Mutations in a minibinder designed against a bacterial acyltransferase

A histidine, followed directly by a proline, stood in a loop at the chosen site on the target, a phospholipid/glycerol acyltransferase domain-containing protein from Gammaproteobacteria. The site also took in a neighbouring helix rich in alanine and leucine. All structures and effects on binding described here were computed estimates, and none was measured.

Target sequence: MSVNSQTIPEYHRAHRSSVAQWLGRSLLRLWGGWRVVGDVPAQRRLIIAVGPHTSNWDFFICLAAMLALDMRIHWLAKHSVFRPPLAGLLVRLGGIAVNRGKPEGMAADIAARLNQAEAMMIAITPEGTRKKVARLKTGFVRIARAADCPVLPLILDFQHRELRLHPLFWPTDNADQDAAAIRLLFATATAKIPANF

Starting binder, 80 residues: MEYEELREKFEKKGIDEEALEKLFKEFKKKYGITIKPKSSNIEAFKVLLNQLLYGEKNPSRRNDKFYKKLKEILVEYFEE

The predicted pose of the binder on its target:
């Protein structure tokens, strides 16, 4: 079932202009007819883990979906991305500049943001760049655990043009196993659907 | 089979590595999902089993496409 803005909890609405929402819908249609499907959780604070792909297309598709659904979602990017004249726009779209030189301080800052907010969603790509997937595999889980909030796996299914909302994943005591479990869930994005099942 | 009964069978019998390989094989046979039987995937699969069986904070798992498949294969395994 396709998700629309009316199914989004009010505490997660961004209240953007109808032009911005129209732009999001138009880009999703232009880029192959992408839909958001699944159940939107009734959860005020969460980490969205995006995968399995970590290309520039992943970012733009997710951004378009955020606009189309009128969702207030924050997302992390290295500080060098936030350059004039786009810095203000990117911040208004939910961008949070991060310094990768201090990963422990970074995780604590993000967890504190989640703990201080009445409602907040932060999107993280656990795989990072394709070259550095191994180094950043557990950060999103560690942040979620520090903030005492669940992870919402968002599966990018390019075969079916779907952004699939997976059920909430509650972190355990073992971040490595948690991250591996999320990657296993991402494998469904490439699963072939049998015609006669 | 309901979640209560499935939990009970999981707690009594458990799932060793041989059983996990059978479940991975059924995933491939039924759904085309290939899970290599290496230790990281085995541990990940166990975490997902626990989320399925004990995730009371997460009722939407009952309707999820992946968890429905996992439950189905698990039920068949315990009915043998």
């Amino acid at each position: 079932m396709s998700v629309n803005s009316q199914t989004i909890p009010e505490y997660h609405r961004a209240h953007r202009s109808s032009v911005a929402q129209w732009l999001g819908r138009s880009l999703l249609r232009l880029w192959g007819g992408w839909r958001v499907v699944g159940d939107v959780p009734a959860q005020r604070r969460l980490i969205i883990a995006v995968g399995p792909h970590t290309s520039n297309w992943d970012f733009f598709i997710c951004l378009a979906a955020m606009l189309a659904l009128d969702m207030r979602i924050h997302w992390l990017a290295k500080h060098s991305v936030f350059r004039p004249p786009l810095a203000g726009l990117l911040v208004r779209l939910g961008g949070i500049a991060v310094n990768r030189g201090k990963p422990e301080g970074m995780a604590a800052d993000i967890a504190a943001r989640l703990n201080q907010a009445e409602a907040m969603m932060i999107a993280i790509t656990p795989e990072g760049t394709r070259k550095k997937v191994a180094r950043l595999k557990t950060g999103f889980v560690r942040i979620a655990r520090a903030a005492d909030c669940p992870v919402l796996p968002l599966i990018l299914d390019f075969q079916h043009r779907e952004l699939r909302l997976h059920p909430l994943f509650w972190p355990t005591d073992n971040a490595d196993q948690d991250a591996a479990a999320i990657r296993l869930l991402f494998a469904t994005a490439t699963a072939k659907i049998p015609a006669n099942f | 089979m309901e979640y209560e009964e499935l939990r009970e069978k999981f707690e009594k019998k458990g799932i060793d590595e041989e059983a996990l390989e059978k479940l991975f094989k059924e995933f491939k046979k039924k759904y085309g999902i290939t899970i290599k039987p290496k230790s990281s995937n085995i541990e990940a699969f166990k975490v997902l089993l626990n989320q399925l069986l004990y995730g009371e904070k997460n009722p939407s798992r009952r309707n999820d496409k992946f968890y429905k498949k996992l439950k189905e294969i698990l039920v068949e395994y315990f009915e043998e």

In the starting model, A44, V47 and L48 of the binder's third helix lay against the target helix, among A180, A181, L184 and L185. Binder Q51, K57, N58 and Y67 met the target loop between P167 and W170, and binder I33 rested on target A191. Each design carried a single mutation to the best design so far and was compared with it.

Design 1. E43->Q in the binder was expected to leave affinity for the target about the same. This third-helix glutamate had only grazed target Q177, whereas the neutral glutamine packed against it. Elsewhere, binder S60 reached target D39, and binder K65 formed a salt bridge with target E162 while approaching the like-charged R164. Binder V47 lost contact with Q177, and Q51 lost its hydrogen bond to the target W170 backbone. Gains and losses may have cancelled, and the starting design was retained.

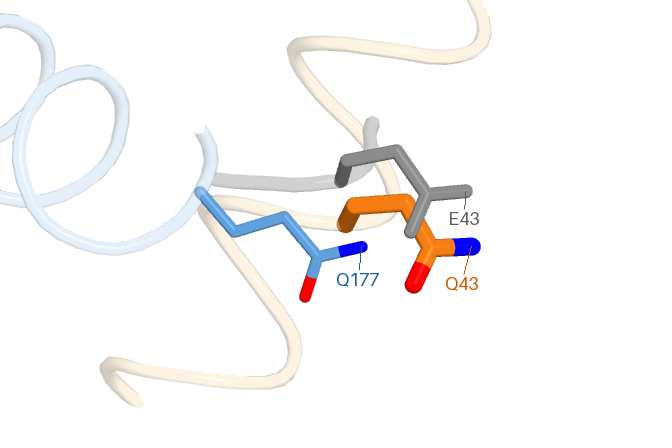
Binder E43->Q beside target Q177, with the old side chain in gray, the new one in orange and target residues in blue. Dashes in these pictures mark polar contacts in a single prediction; only those that persist from model to model count as bonds in the text.

Design 2. Introducing A44->G into the binder greatly raised its predicted affinity. The third-helix alanine had packed against target A180 and L184, while the glycine only brushed these two, Q177 and A181. Binder N41 gained a hydrogen bond to target R183 and contact with L184, although binder K38 came near the like charge of R183. Glycine usually destabilizes helices, but removing the methyl group may have let the two helices fit together better. This became the best design so far.

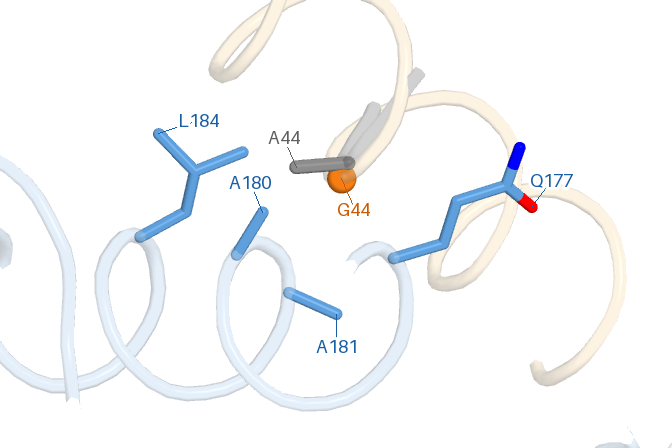
Binder A44->G with target Q177, A180, A181 and L184.

Design 3. With I33->S, predicted binding suffered severely. The isoleucine, in a binder loop, had packed against target A191, and the serine variant could not be placed reliably on the target. A small polar side chain probably could not supply the hydrophobic cover at this edge of the site. The mutation was dropped.

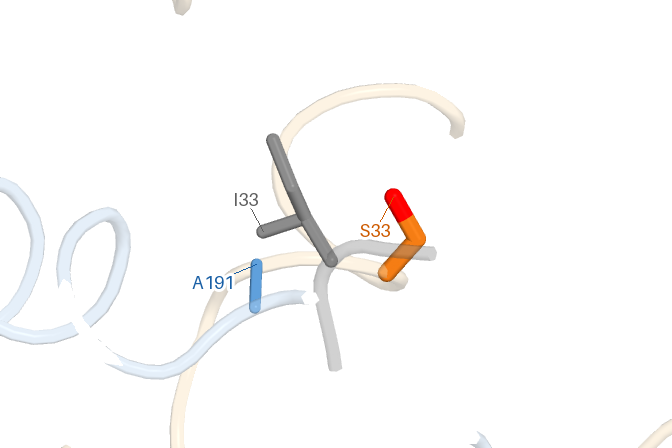
Binder I33->S, overlaid on the earlier pose, with target A191.

Design 4. Given D64->L, the binder was predicted to bind far worse. This loop aspartate had hydrogen-bonded to target H166 and packed against P167. With leucine, no dependable arrangement of the complex emerged. Leucine is similar in size but cannot hydrogen-bond through its side chain, which suggested that polar contact with the histidine mattered. D64 was kept.

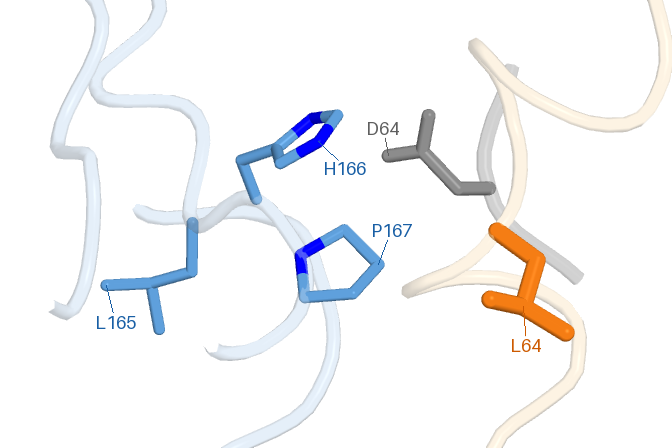
Binder D64->L, overlaid on the earlier pose, with target L165, H166 and P167.

Design 5. The F45->L variant was computed to bind less tightly than the best design so far. The third-helix phenylalanine had made only marginal contact with target L184, and the leucine packed against it, so the contacts did not explain the decline. The aromatic ring may have supported the binder's own fold. F45 was kept.

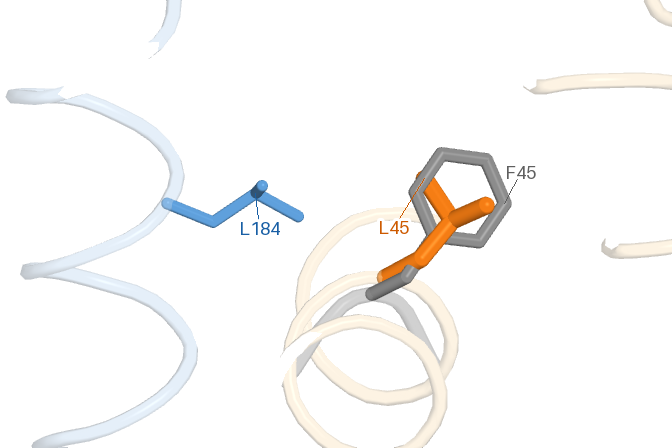
Binder F45->L beside target L184.

Design 6. F66->I in the binder was expected to raise affinity. Both side chains at this fifth-helix position packed against target H166, L185 and T188. Elsewhere, binder F24, Y31 and I33 gained contact with target L184, T188 and A187, respectively. Binder N41 lost its contacts with R183 and L184, and K38 was no longer near R183. The smaller, branched isoleucine plausibly let the binder settle its other hydrophobic side chains onto the target helix. This became the best design so far, carrying A44->G/F66->I.

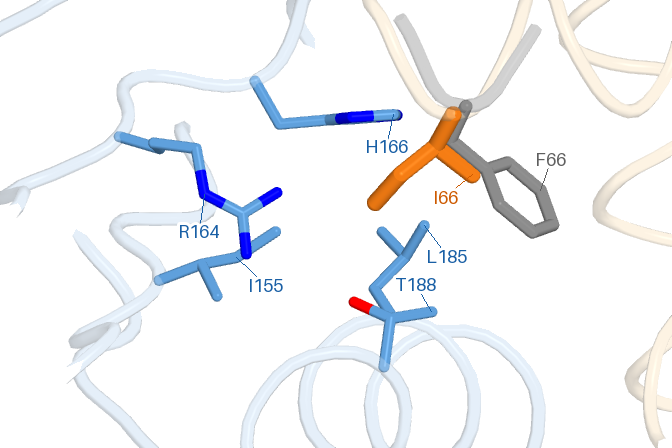
Binder F66->I with target I155, R164, H166, L185 and T188.

Design 7. Introducing D64->M sharply lowered predicted affinity. The aspartate's hydrogen bond to target H166 and packing on P167 gave way to a complex whose arrangement was uncertain. Methionine is more flexible than leucine, but it too lacks a carboxylate, and it was apparently no better suited to the histidine. The mutation was not adopted.

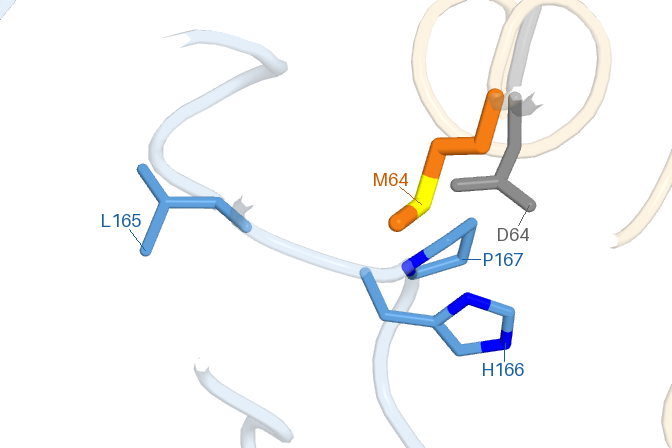
Binder D64->M, overlaid on the earlier pose, with target L165, H166 and P167.

Design 8. With S40->E, predicted binding was essentially unaffected. The serine, in the third helix, had lain just within reach of target A180, and the glutamate formed a salt bridge with target R135. A charge pair at the rim of an interface often gains little because water already solvates both partners, which may have been the case here. The best design so far was unchanged.

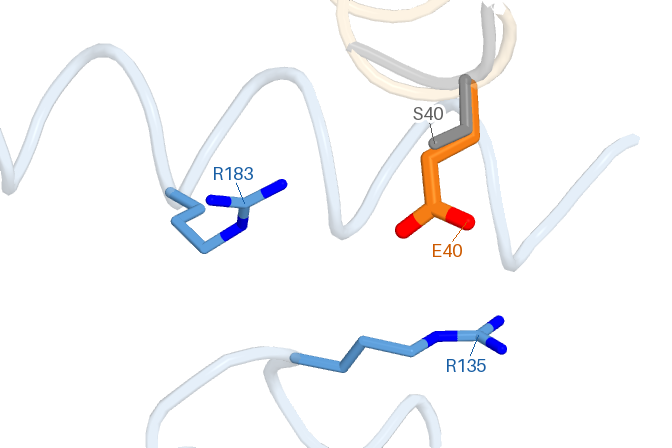
Binder S40->E with target R135 and R183.

Design 9. Once given Y67->F, the binder was predicted to bind much worse. The fifth-helix tyrosine had packed against target H166 and P167 and hydrogen-bonded to H166. Phenylalanine preserved the packing but lost that bond. Binder N58 gained contact with target P167 and L168, including a hydrogen bond to the L168 backbone, yet this did not compensate. Since only a hydroxyl was removed, its bond to the histidine was probably important. Y67 was kept.

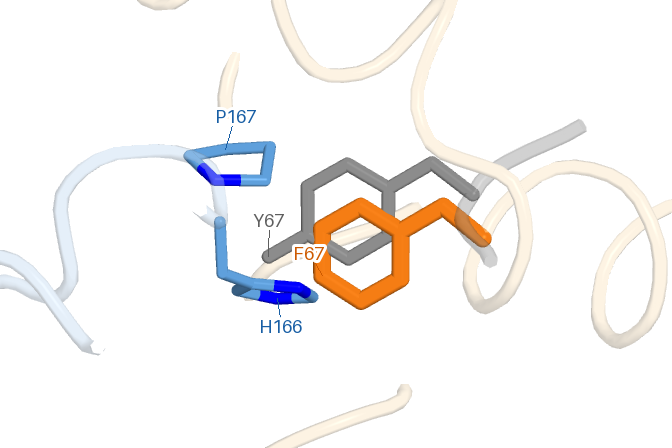
Binder Y67->F with target H166 and P167.

Design 10. The Q51->M variant was computed to bind far less tightly than the best design so far. The third-helix glutamine had packed against target F169 and hydrogen-bonded to the backbone of W170. The methionine variant yielded no trustworthy model of the complex. Methionine has similar reach but no amide, so it would likely leave that backbone group without a partner. Q51 was kept.

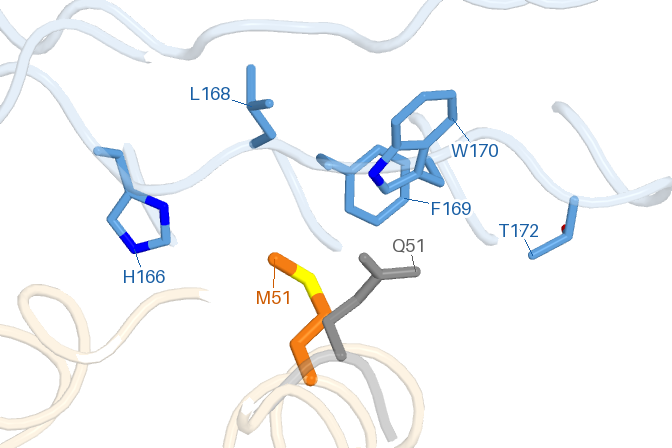
Binder Q51->M, overlaid on the earlier pose, with target H166, L168, F169, W170 and T172.

Design 11. G32->K in the binder was expected to lower affinity greatly. The loop glycine had skimmed target A191, and the lysine made no consistent contact with the target. The binder shifted position, and the salt bridge from its K65 to target E162 was lost. Glycine permits backbone angles that other residues resist, so the mutation may have distorted the loop carrying I33. It was discarded.

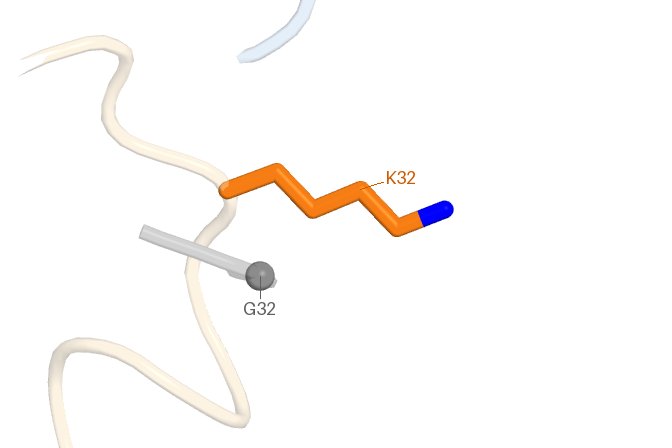
Binder G32->K, with the earlier binder overlaid on the new pose and no target residue close enough to be drawn.

Design 12. Introducing L48->Y caused a large fall in predicted affinity. The leucine, in the third helix, had packed against target L185, and the position of the tyrosine variant on the target remained unresolved. A bulky ring with a polar tip was probably a poor fit between the closely packed helices. L48 was kept.

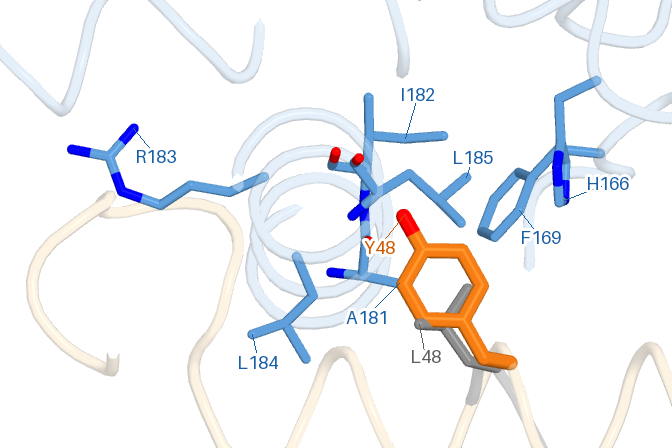
Binder L48->Y, overlaid on the earlier pose, with target H166, F169 and A181 through L185.

Design 13. With D64->E, predicted binding deteriorated sharply. Glutamate preserved the charge of the aspartate that had engaged target H166 and P167, yet no reliable placement was found. Taken with the leucine and methionine variants, this suggested that the position needed a carboxylate at exactly the reach of aspartate, whether to meet the histidine or to shape the binder's own loop. D64 was again kept.

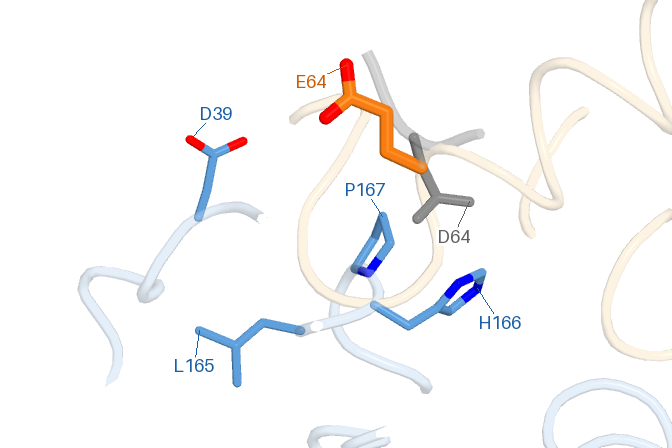
Binder D64->E, overlaid on the earlier pose, with target D39, L165, H166 and P167.

Design 14. Given G32->S, the binder was predicted to bind worse, though the loss was smaller than with lysine. The glycine's faint contact with target A191 disappeared, and the serine found no lasting partner on the target. That even a small, neutral side chain was unfavorable supported the idea that the loop relied on glycine's backbone freedom. G32 was kept.

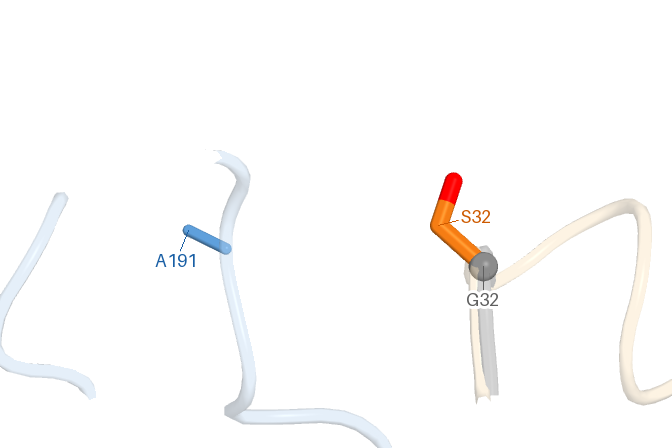
Binder G32->S beside target A191.

Design 15. The L48->K variant was computed to bind far less tightly than the best design so far. Leucine had packed against target L185, whereas lysine left the arrangement of the complex in doubt. Burying a charge against this hydrophobic surface would presumably be costly. Together with the tyrosine result, this pointed to a need for a medium-sized nonpolar side chain, and the mutation was not adopted.

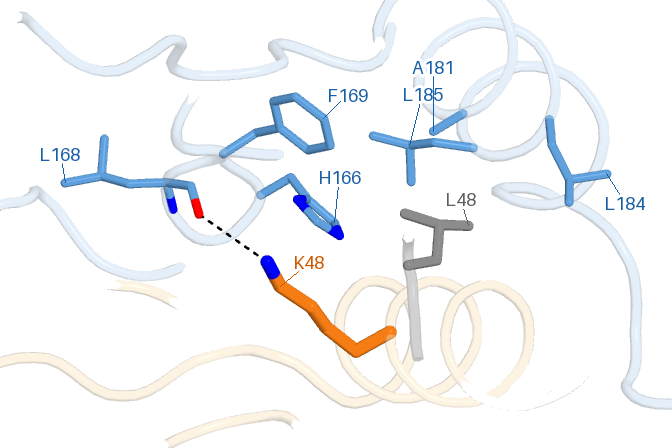
Binder L48->K, overlaid on the earlier pose, with target H166, L168, F169, A181, L184 and L185.

The best design overall was design 6, A44->G/F66->I. It was predicted to bind far better than the starting binder, and its interface was modelled with confidence.

Final binder: MEYEELREKFEKKGIDEEALEKLFKEFKKKYGITIKPKSSNIEGFKVLLNQLLYGEKNPSRRNDKIYKKLKEILVEYFEE

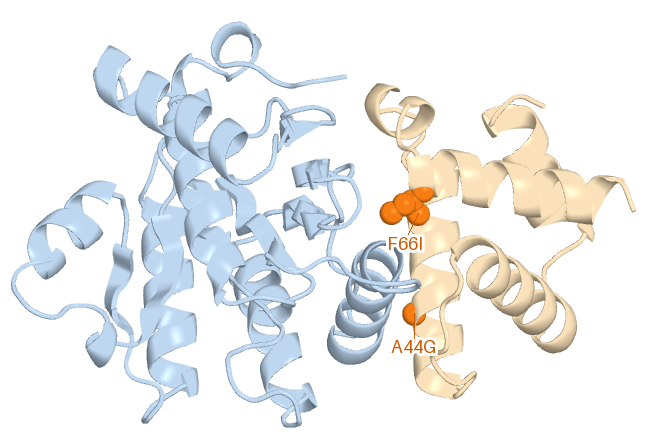
The whole final complex, with the target in pale blue, the binder in pale orange and the side chains that differ from the start as orange spheres.

Along the target helix, the predictions favored a close, nonpolar fit. This meant glycine at binder position 44, leucine at 48 against target L185, and isoleucine rather than phenylalanine at 66 against target H166, L185 and T188. They also favored phenylalanine over leucine at 45, and a glycine at 32 followed by a hydrophobic isoleucine at 33. Binder F24, Y31 and V47 added packing but were not varied.

Along the target loop, the predictions favored precisely placed polar groups. Binder D64 and Y67 both hydrogen-bonded to target H166 and packed against P167, while the amide of binder Q51 met the target W170 backbone. Binder R61 bonded to the L168 backbone and K65 paired with E162, though neither was mutated. Positions 40 and 43 tolerated changes in charge without predicted benefit. The changes to avoid were removing the hydrogen-bonding groups at 51, 64 or 67, lengthening the aspartate at 64, adding a side chain at 32, making 33 small and polar, and placing bulk or charge at 48.